# Fitting a nanobody to the helix and strand of a nucleotidyl transferase domain

A site that mixes greasy side chains with charged ones sets a binder two tasks: covering the hydrocarbon, and finding partners for the polar groups it shields from water. The target here, a polymerase nucleotidyl transferase domain-containing protein from unclassified Ignavibacteria, presents such a mixture across a helix and a neighbouring strand.

Target sequence: MTNKVDAHLENILKILEQRLTTIFGLKLKKIILFGSYARGDYNNESDVDILMVIDEEHLSSYNTTLSKIELEFFSKYNLLFSIITENENYFDTNAARLPFLKNVNEEGVLVYG

Starting nanobody sequence: QVQLQESGGGLVQAGGSLRLSCAASGRTDGIIMMGWFRQAPGKEREFVATIFWADGETYYTDSVKGRFTISRDNAKNTVYLQMNSLKPDDTAVYYCAAKLYEIVYGRRRHSRLYWGQGTQVTVSS

Modelled complex:
């Protein structure tokens, strides 16, 4: 964790990391905070943007699971996480050149991995 | 592209009942869940109840358990909130919400929460 993330969010991100690593095990490769919370320019209506890099070809199979986690964290911490997934090989191949992935790779805060 | 229309709000005496409805229209493919949130004056919006499309599981905030029941129409795209034993603390604007999955080239999960305009529920003592 970098010192740009406040202590409250940092604690919640550690809880999120533990939930995701427990569920996905060795398939989970990285958790990256990006967007306004990573830049420090968020407001009360901003989502907490998370990229989950995972060794999985069928990313949509996690839709319900991830939405239940997002609901849990909203109900407990009043934070709207937005968890986006990407395949590990795709991310590694394209993080230097595709605009979205390049931006996540450059501005993101590594939470896990 | 999804549109959410709430109905059924109003004024009711404590101990009474109301039934809220929310119909989803427009682009409704990929609904993950639908549900209800509420916001009382001066407070943050809070979760009330949800139902997940894939497995039909329901979730409730503690203060409404046993009093509120969320259900859905078998034809899809409409959810109901049956609110019984209403208390003045239940007074709020109730918002319908839907979370929809968006596929980016078949490999990246992306979902977005959409909100209705809200319906006022007022519970008088």
């Amino acid at each position: 964790m970098t010192n740009k993330v406040d202590a409250h969010l940092e604690n919640i991100l550690k809880i999120l990391e533990q939930r995701l690593t427990t569920i996905f095990g060795l398939k989970l490769k990285k958790i990256i905070l990006f967007g306004s919370y990573a830049r420090g320019d968020y407001n009360n209506e901003s989502d907490v943007d998370i990229l989950m890099v995972i060794d999985e070809e069928h990313l949509s199979s996690y839709n319900t699971t991830l939405s239940k986690i997002e609901l849990e964290f909203f109900s407990k911490y009043n934070l709207l996480f937005s968890i986006i997934t990407e395949n590990e090989n795709y991310f590694d191949t394209n993080a230097a050149r595709l605009p979205f992935l390049k931006n996540v790779n450059e501005e993101g805060v590594l939470v896990y991995g | 592209q999804v549109q959410l229309q709430e109905s059924g709000g109003g004024l009711v005496q404590a101990g009474g009942s109301l039934r809220l409805s929310c119909a989803a229209s427009g682009r409704t493919d990929g609904i993950i869940m639908m549900g209800w949130f509420r916001q009382a004056p001066g407070k943050e919006r809070e979760f009330v109840a949800t139902i997940f499309w894939a497995d039909g599981e329901t979730y409730y905030t503690d203060s409404v358990k046993g009093r509120f029941t969320i259900s859905r129409d078998n034809a899809k795209n409409t959810v109901y909130l049956q609110m019984n034993s209403l208390k003045p603390d239940d007074t709020a604007v109730y918002y319908c919400a839907a979370k929809l999955y968006e596929i980016v080239y078949g490999r990246r999960r992306h979902s977005r929460l959409y909100w209705g305009q809200g319906t006022q529920v007022t519970v008088s003592s």

Every structure and binding outcome described here comes from computational prediction, not measurement. Residues are numbered sequentially along each chain, without an antibody numbering scheme. Each design applies swaps to the current lead, the best nanobody so far, within its binding loops CDR1, CDR2 and CDR3.

## CDR2 at the helix, CDR3 at the strand

The first design is E57D/R107F/R109S. In the starting nanobody, Glu57 forms a salt bridge with target Lys68, while Arg107 pairs with target Glu86 and rests on Tyr90. Arg109 only grazes the target's Leu59, Ile84 and Thr85.

This design is predicted to bind more tightly and becomes the current lead. Asp57 keeps the salt bridge. Phe107 and Ser109 make backbone-to-backbone hydrogen bonds with target Asn87 and Thr85, respectively, and Ser109 also touches target Leu59 and bonds to Asn63. Binder Arg108 takes over the pairing with Glu86. A small residue at 109 may let the loop lie against the strand, though no single swap can be credited.

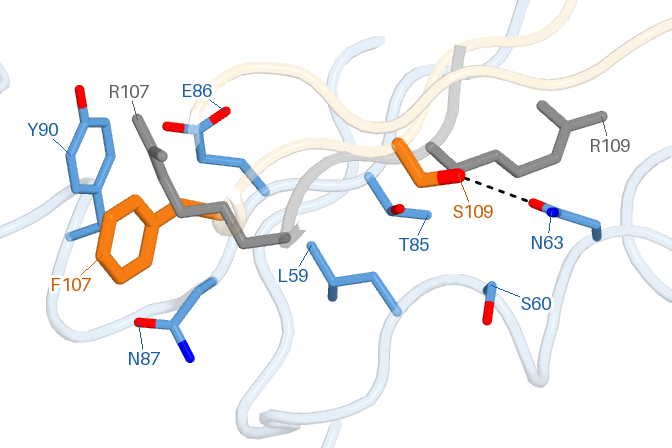
R109S and R107F near target Leu59, Asn63, Thr85, Asn87 and Tyr90, with old side chains gray, new ones orange and target residues blue. Each close-up shows one of several predicted models, with close polar atoms joined by dashes; the text goes by what most predictions agree on, which may be fewer bonds.

F52N/R108L/S109M replaces Phe52, which lies against target Ser67, Lys68 and Leu71, and Arg108, which contacts target Ile84, Glu86 and Phe100, along with the new serine. Binding is predicted to be far weaker. The nanobody cannot be placed reliably, so there are no new contacts to interpret.

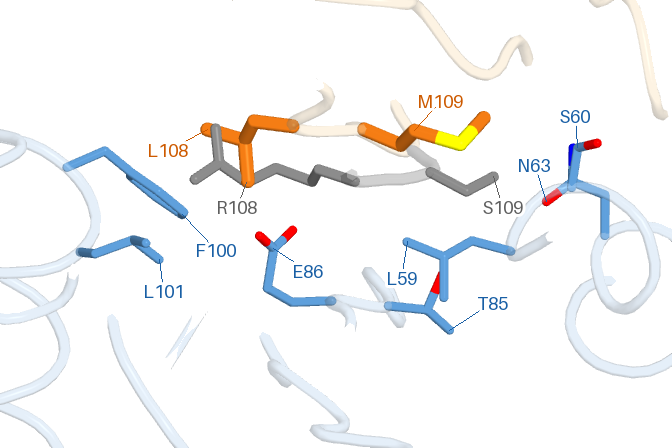
R108L and S109M beside target Leu59, Thr85, Glu86 and Phe100.

In F107M/R108S/H110I, the outgoing residues are Phe107 on target Asn87 and Tyr90, Arg108 at target Glu86, and His110, which bonds to target Ser82 and leans on Ile84. The design is predicted to bind more weakly. Met107 and Ile110 keep some packing but lose their hydrogen bonds, while Ser108 bonds to Glu86 without covering target Ile84 or Phe100. Thinner contact along the strand probably accounts for the decline.

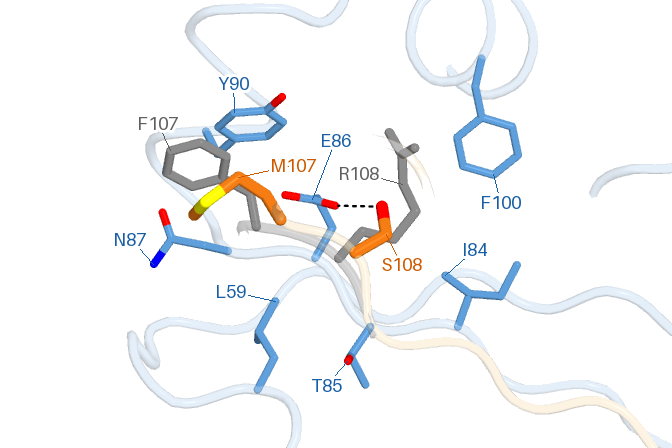
R108S and F107M with target Ile84, Glu86, Tyr90 and Phe100.

F107H/S109I changes the two residues whose backbones bond to target Asn87 and Thr85. The prediction is for weaker binding. His107 bonds to target Glu86 and touches Tyr90, and Ile109 meets target Ser60, but both backbone bonds disappear. Branched isoleucine may hold the loop away from the strand.

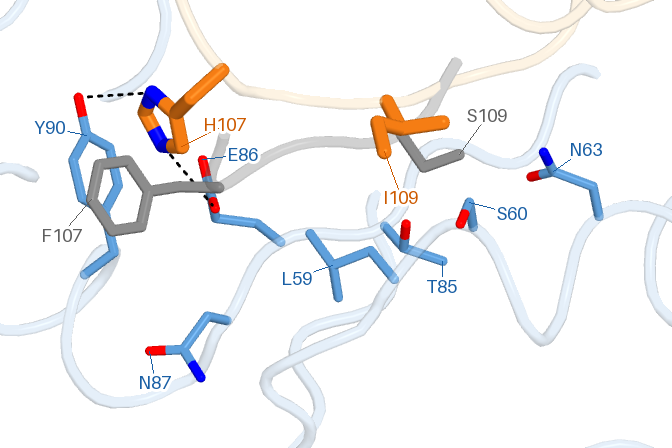
S109I and F107H near target Ser60, Thr85, Glu86 and Tyr90.

K99R/F107H alters Lys99, the salt-bridge partner of target Glu70, together with the ring on target Tyr90. This pair is also predicted to bind more weakly. Arg99 preserves the bridge and His107 touches target Leu59 and Tyr90, yet the backbone bond at 107 is gone and binder Arg108 lets go of target Ile84 and Glu86. Part of the cost may thus arise at an unchanged neighbour.

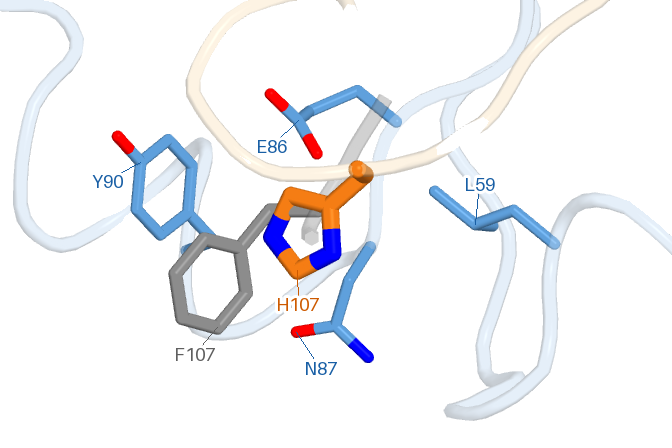
F107H among target Leu59, Glu86, Asn87 and Tyr90.

F52M/Y59M/F107L exchanges three aromatic residues: Phe52 and Tyr59, both on target Lys68 and Leu71, and Phe107 on target Asn87 and Tyr90. The result is predicted to bind much more weakly. Met52 reaches target Thr64 and Lys68 but misses Leu71, and neither Met59 nor Leu107 finds a lasting contact. Hydrophobicity alone seems a poor substitute for the broad faces of these rings.

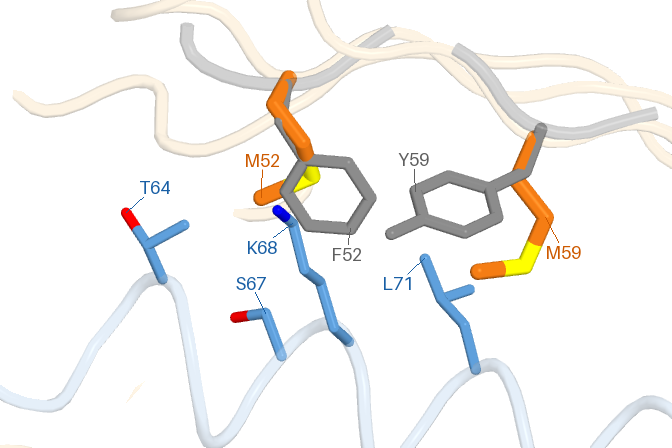
F52M and Y59M facing target Thr64, Ser67, Lys68 and Leu71.

F107H/R108Q changes the phenylalanine on target Asn87 and Tyr90 and the arginine spanning target Ile84, Glu86 and Phe100. Predicted to bind more tightly, it becomes the current lead, adding its swaps to the retained E57D and R109S.

His107 and Gln108 both hydrogen-bond to Glu86, with histidine still on Tyr90 and glutamine still on Ile84 and Phe100. Binder Tyr101, Val104 and Tyr105 gain contacts with target Ser60, Ile84 and Phe100, respectively, although Ser109 loses its bond to target Asn63. Two polar partners and wider packing may outweigh the lost salt bridge. Since F107H also appears in two designs predicted to be weaker, its value seems to depend on the accompanying swap.

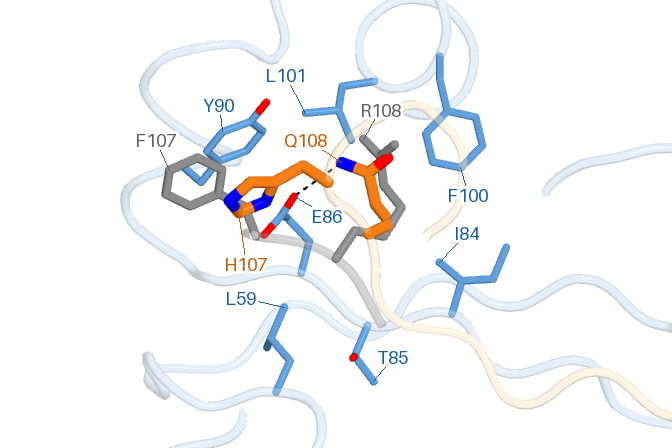
R108Q and F107H with target Ile84, Glu86, Tyr90 and Phe100.

## Around the helix's polar and charged residues

M33W/K99R/S111V combines the lysine at target Glu70 with two less engaged positions. Met33 has no consistent partner, and Ser111 merely brushes target Asn63, Ser67 and Glu70. The design is predicted to bind more weakly than the current lead. Trp33 reaches target Leu71, Arg99 adds target Asp47, Leu80 and Phe81, and Val111 makes little contact. However, the nanobody shifts, and its Ile32, Phe47 and Tyr101 each lose a contact, which may offset the gains.

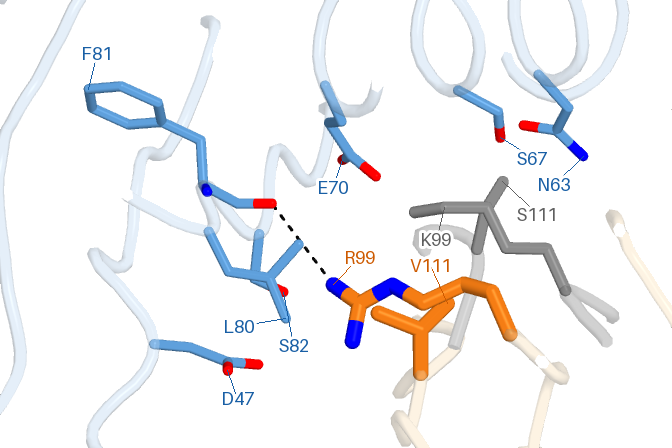
K99R and S111V near target Asp47, Glu70, Leu80, Phe81 and Ser82.

D55R/Y59F/S111Y involves Asp55, which forms a salt bridge with target Lys68, Tyr59 on target Lys68 and Leu71, and the lightly engaged Ser111. Much weaker binding is predicted, with no dependable arrangement of the complex. Arginine could repel Lys68, and tyrosine at 111 could crowd the interface, but both ideas are conjecture.

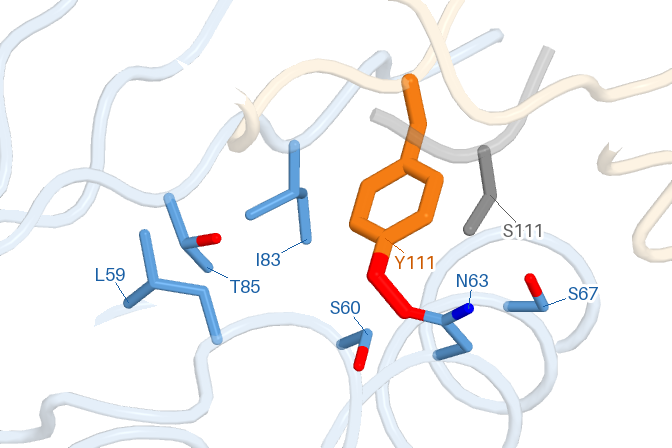
S111Y with target Asn63, Ser67, Ile83 and Thr85.

I32S/Y101T/Q108F replaces Ile32 on target Asn63, Tyr101 on target Ser60 and Asn63, and the glutamine bonded to target Glu86. This nanobody is predicted to bind far more weakly. Ser32 hardly reaches the target, Thr101 retains only Asn63, and Phe108 trades all of glutamine's partners for target Leu59. Contact shrinks at both helix and strand, which probably explains the large drop.

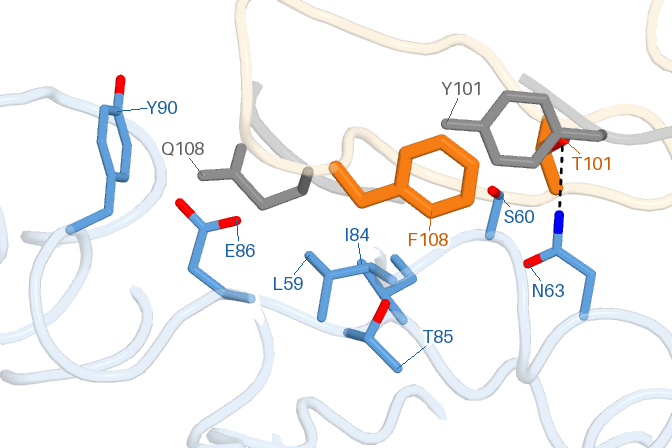
Q108F and Y101T beside target Leu59, Ser60, Asn63, Ile84 and Glu86.

K99R/I103E changes the partner of target Glu70 and an isoleucine with no regular target contact. Predicted binding weakens. Arg99 keeps the salt bridge and adds a hydrogen bond to target Ser67, while Glu103 stays unengaged. The contacts do not explain this outcome.

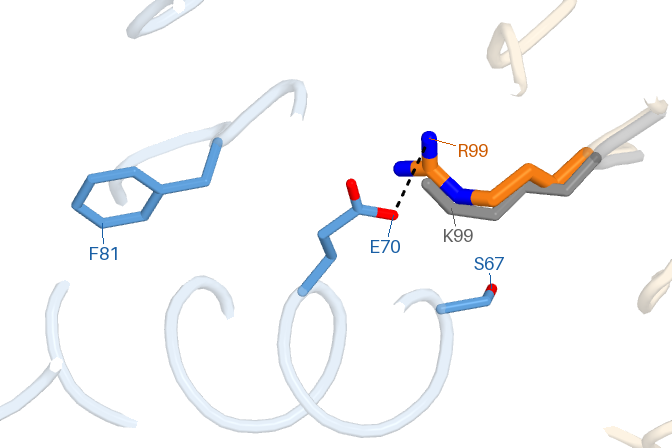
K99R with target Ser67, Glu70 and Phe81.

## CDR3 and the surface around the strand

Q108R/S109Y/H110P rewrites three consecutive residues, hydrogen-bonded to target Glu86, Thr85 and Ser82, respectively. The design is predicted to bind more weakly. Arg108 only skims target Ser60, Tyr109 bonds to Glu86 instead of Thr85, and Pro110 touches target Asn63 and Ile84 without bonding to Ser82. Binder Arg112 gains salt bridges to target Asp47 and Asp49, apparently too little to repay the disturbed strand contacts.

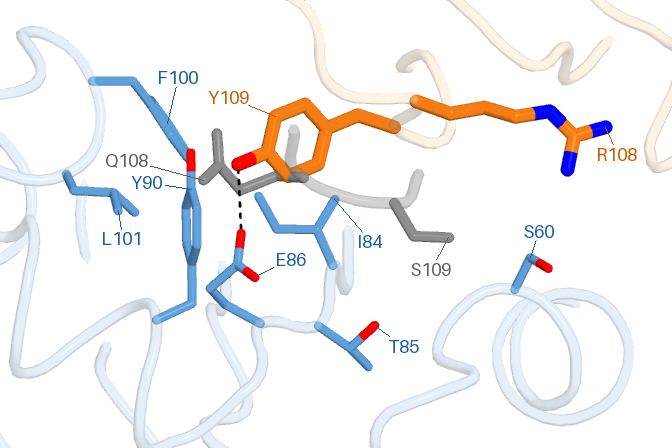
S109Y and Q108R near target Ser60, Ile84, Thr85 and Glu86.

S109I/S111V replaces two serines, the first touching target Leu59 and bonded to Thr85, the second scarcely meeting the helix. The prediction is for far weaker binding. Ile109 contacts target Leu59 and Ser60 but loses the backbone bond, and Val111 remains peripheral. Binder Val104, Tyr105 and His107 each lose packing too, suggesting that the added bulk displaces a whole stretch of CDR3.

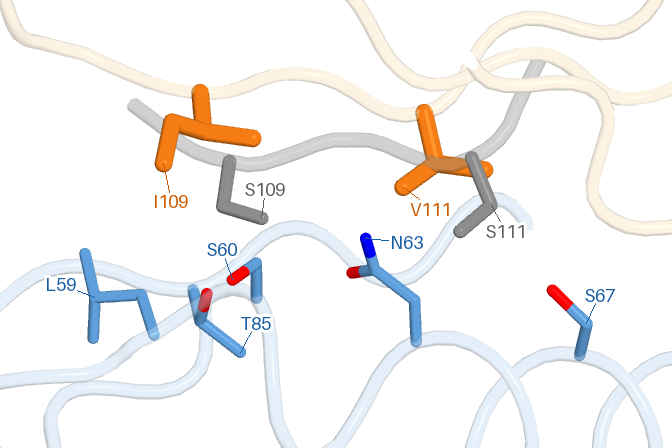
S109I and S111V among target Leu59, Ser60, Asn63, Ser67 and Thr85.

With V104W/Y105K/S109N, the swaps fall on residues resting against target Ile84, Phe100 and Leu59, respectively. This combination is predicted to bind more weakly. Trp104 covers Ile84 and Phe100, Lys105 still meets Phe100, and Asn109 keeps the backbone bond to target Thr85 while adding a hydrogen bond to Asn63. These contacts offer no clear cause, and keeping the Thr85 bond evidently does not suffice.

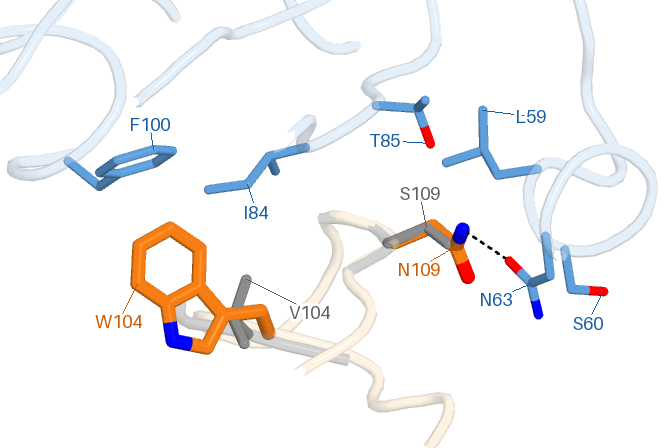
S109N and V104W with target Leu59, Asn63, Ile84, Thr85 and Phe100.

K99R/H107R puts arginine in place of both the lysine at target Glu70 and the histidine on target Glu86 and Tyr90. Weaker binding is predicted. Each arginine forms a salt bridge with its glutamate, and binder His110 gains hydrogen bonds, but binder Tyr101, Val104 and Gln108 each lose packing. Accommodating the longer side chains may compromise the loop's fit.

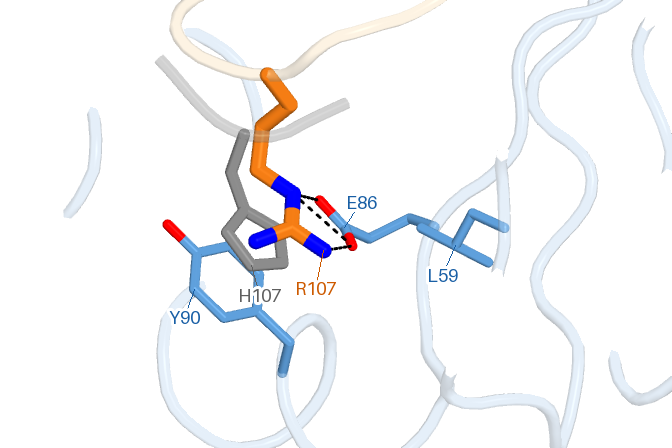
H107R beside target Leu59, Glu86 and Tyr90.

F52D/S109L changes the ring on target Ser67, Lys68 and Leu71 and the serine at target Leu59 and Thr85. The design is predicted to bind much more weakly. Asp52 makes only glancing contact with target Thr64, as Leu109 does with target Ile84 and Thr85. Aspartate is probably ill suited to covering a leucine, and the backbone bond at 109 is lost as well.

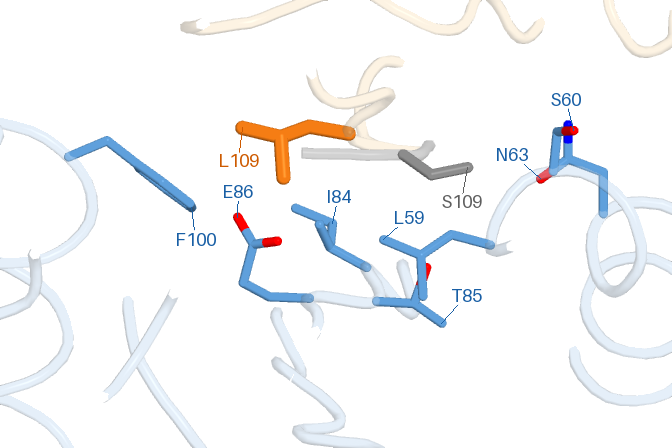
S109L near target Leu59, Ile84 and Thr85.

S109I/H110L replaces the serine bonded to target Thr85 and the histidine at target Ser82 and Ile84. Predicted binding is far weaker. Ile109 retains only target Leu59, Leu110 is almost out of contact, and binder Val104 and Gln108 both leave Ile84. Although the strand carries a hydrophobic side chain, hydrogen bonds appear to help position the loop over it.

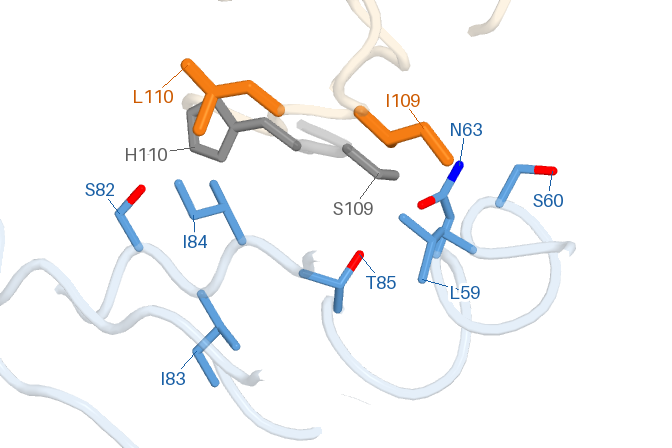
S109I and H110L with target Leu59, Ser82, Ile84 and Thr85.

## The whole interface

The best design overall carries E57D/R107H/R108Q/R109S relative to the starting nanobody. It is predicted to bind far more tightly than the start, with a confidently modelled interface.

Final sequence: QVQLQESGGGLVQAGGSLRLSCAASGRTDGIIMMGWFRQAPGKEREFVATIFWADGDTYYTDSVKGRFTISRDNAKNTVYLQMNSLKPDDTAVYYCAAKLYEIVYGHQSHSRLYWGQGTQVTVSS

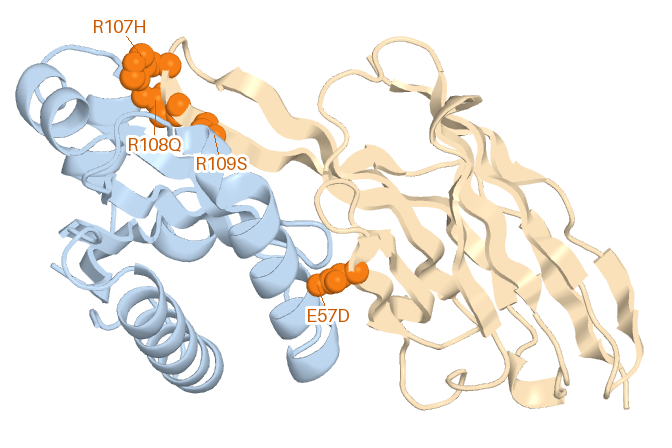
The final complex, with the target pale blue, the binder pale orange and side chains that differ from the start as orange spheres.

At the helix, the predictions favor aromatic cover bordered by complementary charges. Binder Phe37 and Phe47, both in the framework, cover target Phe74, while binder Phe47, Phe52 and Tyr59 surround target Leu71. The binder's Asp55 and Asp57 pair with target Lys68, its Lys99 with target Glu70, and its Ile32 and Tyr101 rest on target Asn63.

Along the strand, they favor a close-fitting polar loop: His107 and Gln108 sharing target Glu86, a small Ser109 whose backbone meets target Thr85, and His110 bonded to target Ser82. Binder Val104 and Tyr105 add packing on target Ile84 and Phe100.

The predictions disfavor designs that strip the CDR2 rings, reverse the charge at 55, enlarge 109 or 111, make 110 nonpolar, or put arginine at 99, though each of these changes is tested only alongside others. Overall, they favor preserving the fit at both helix and strand over collecting extra salt bridges or hydrophobic bulk.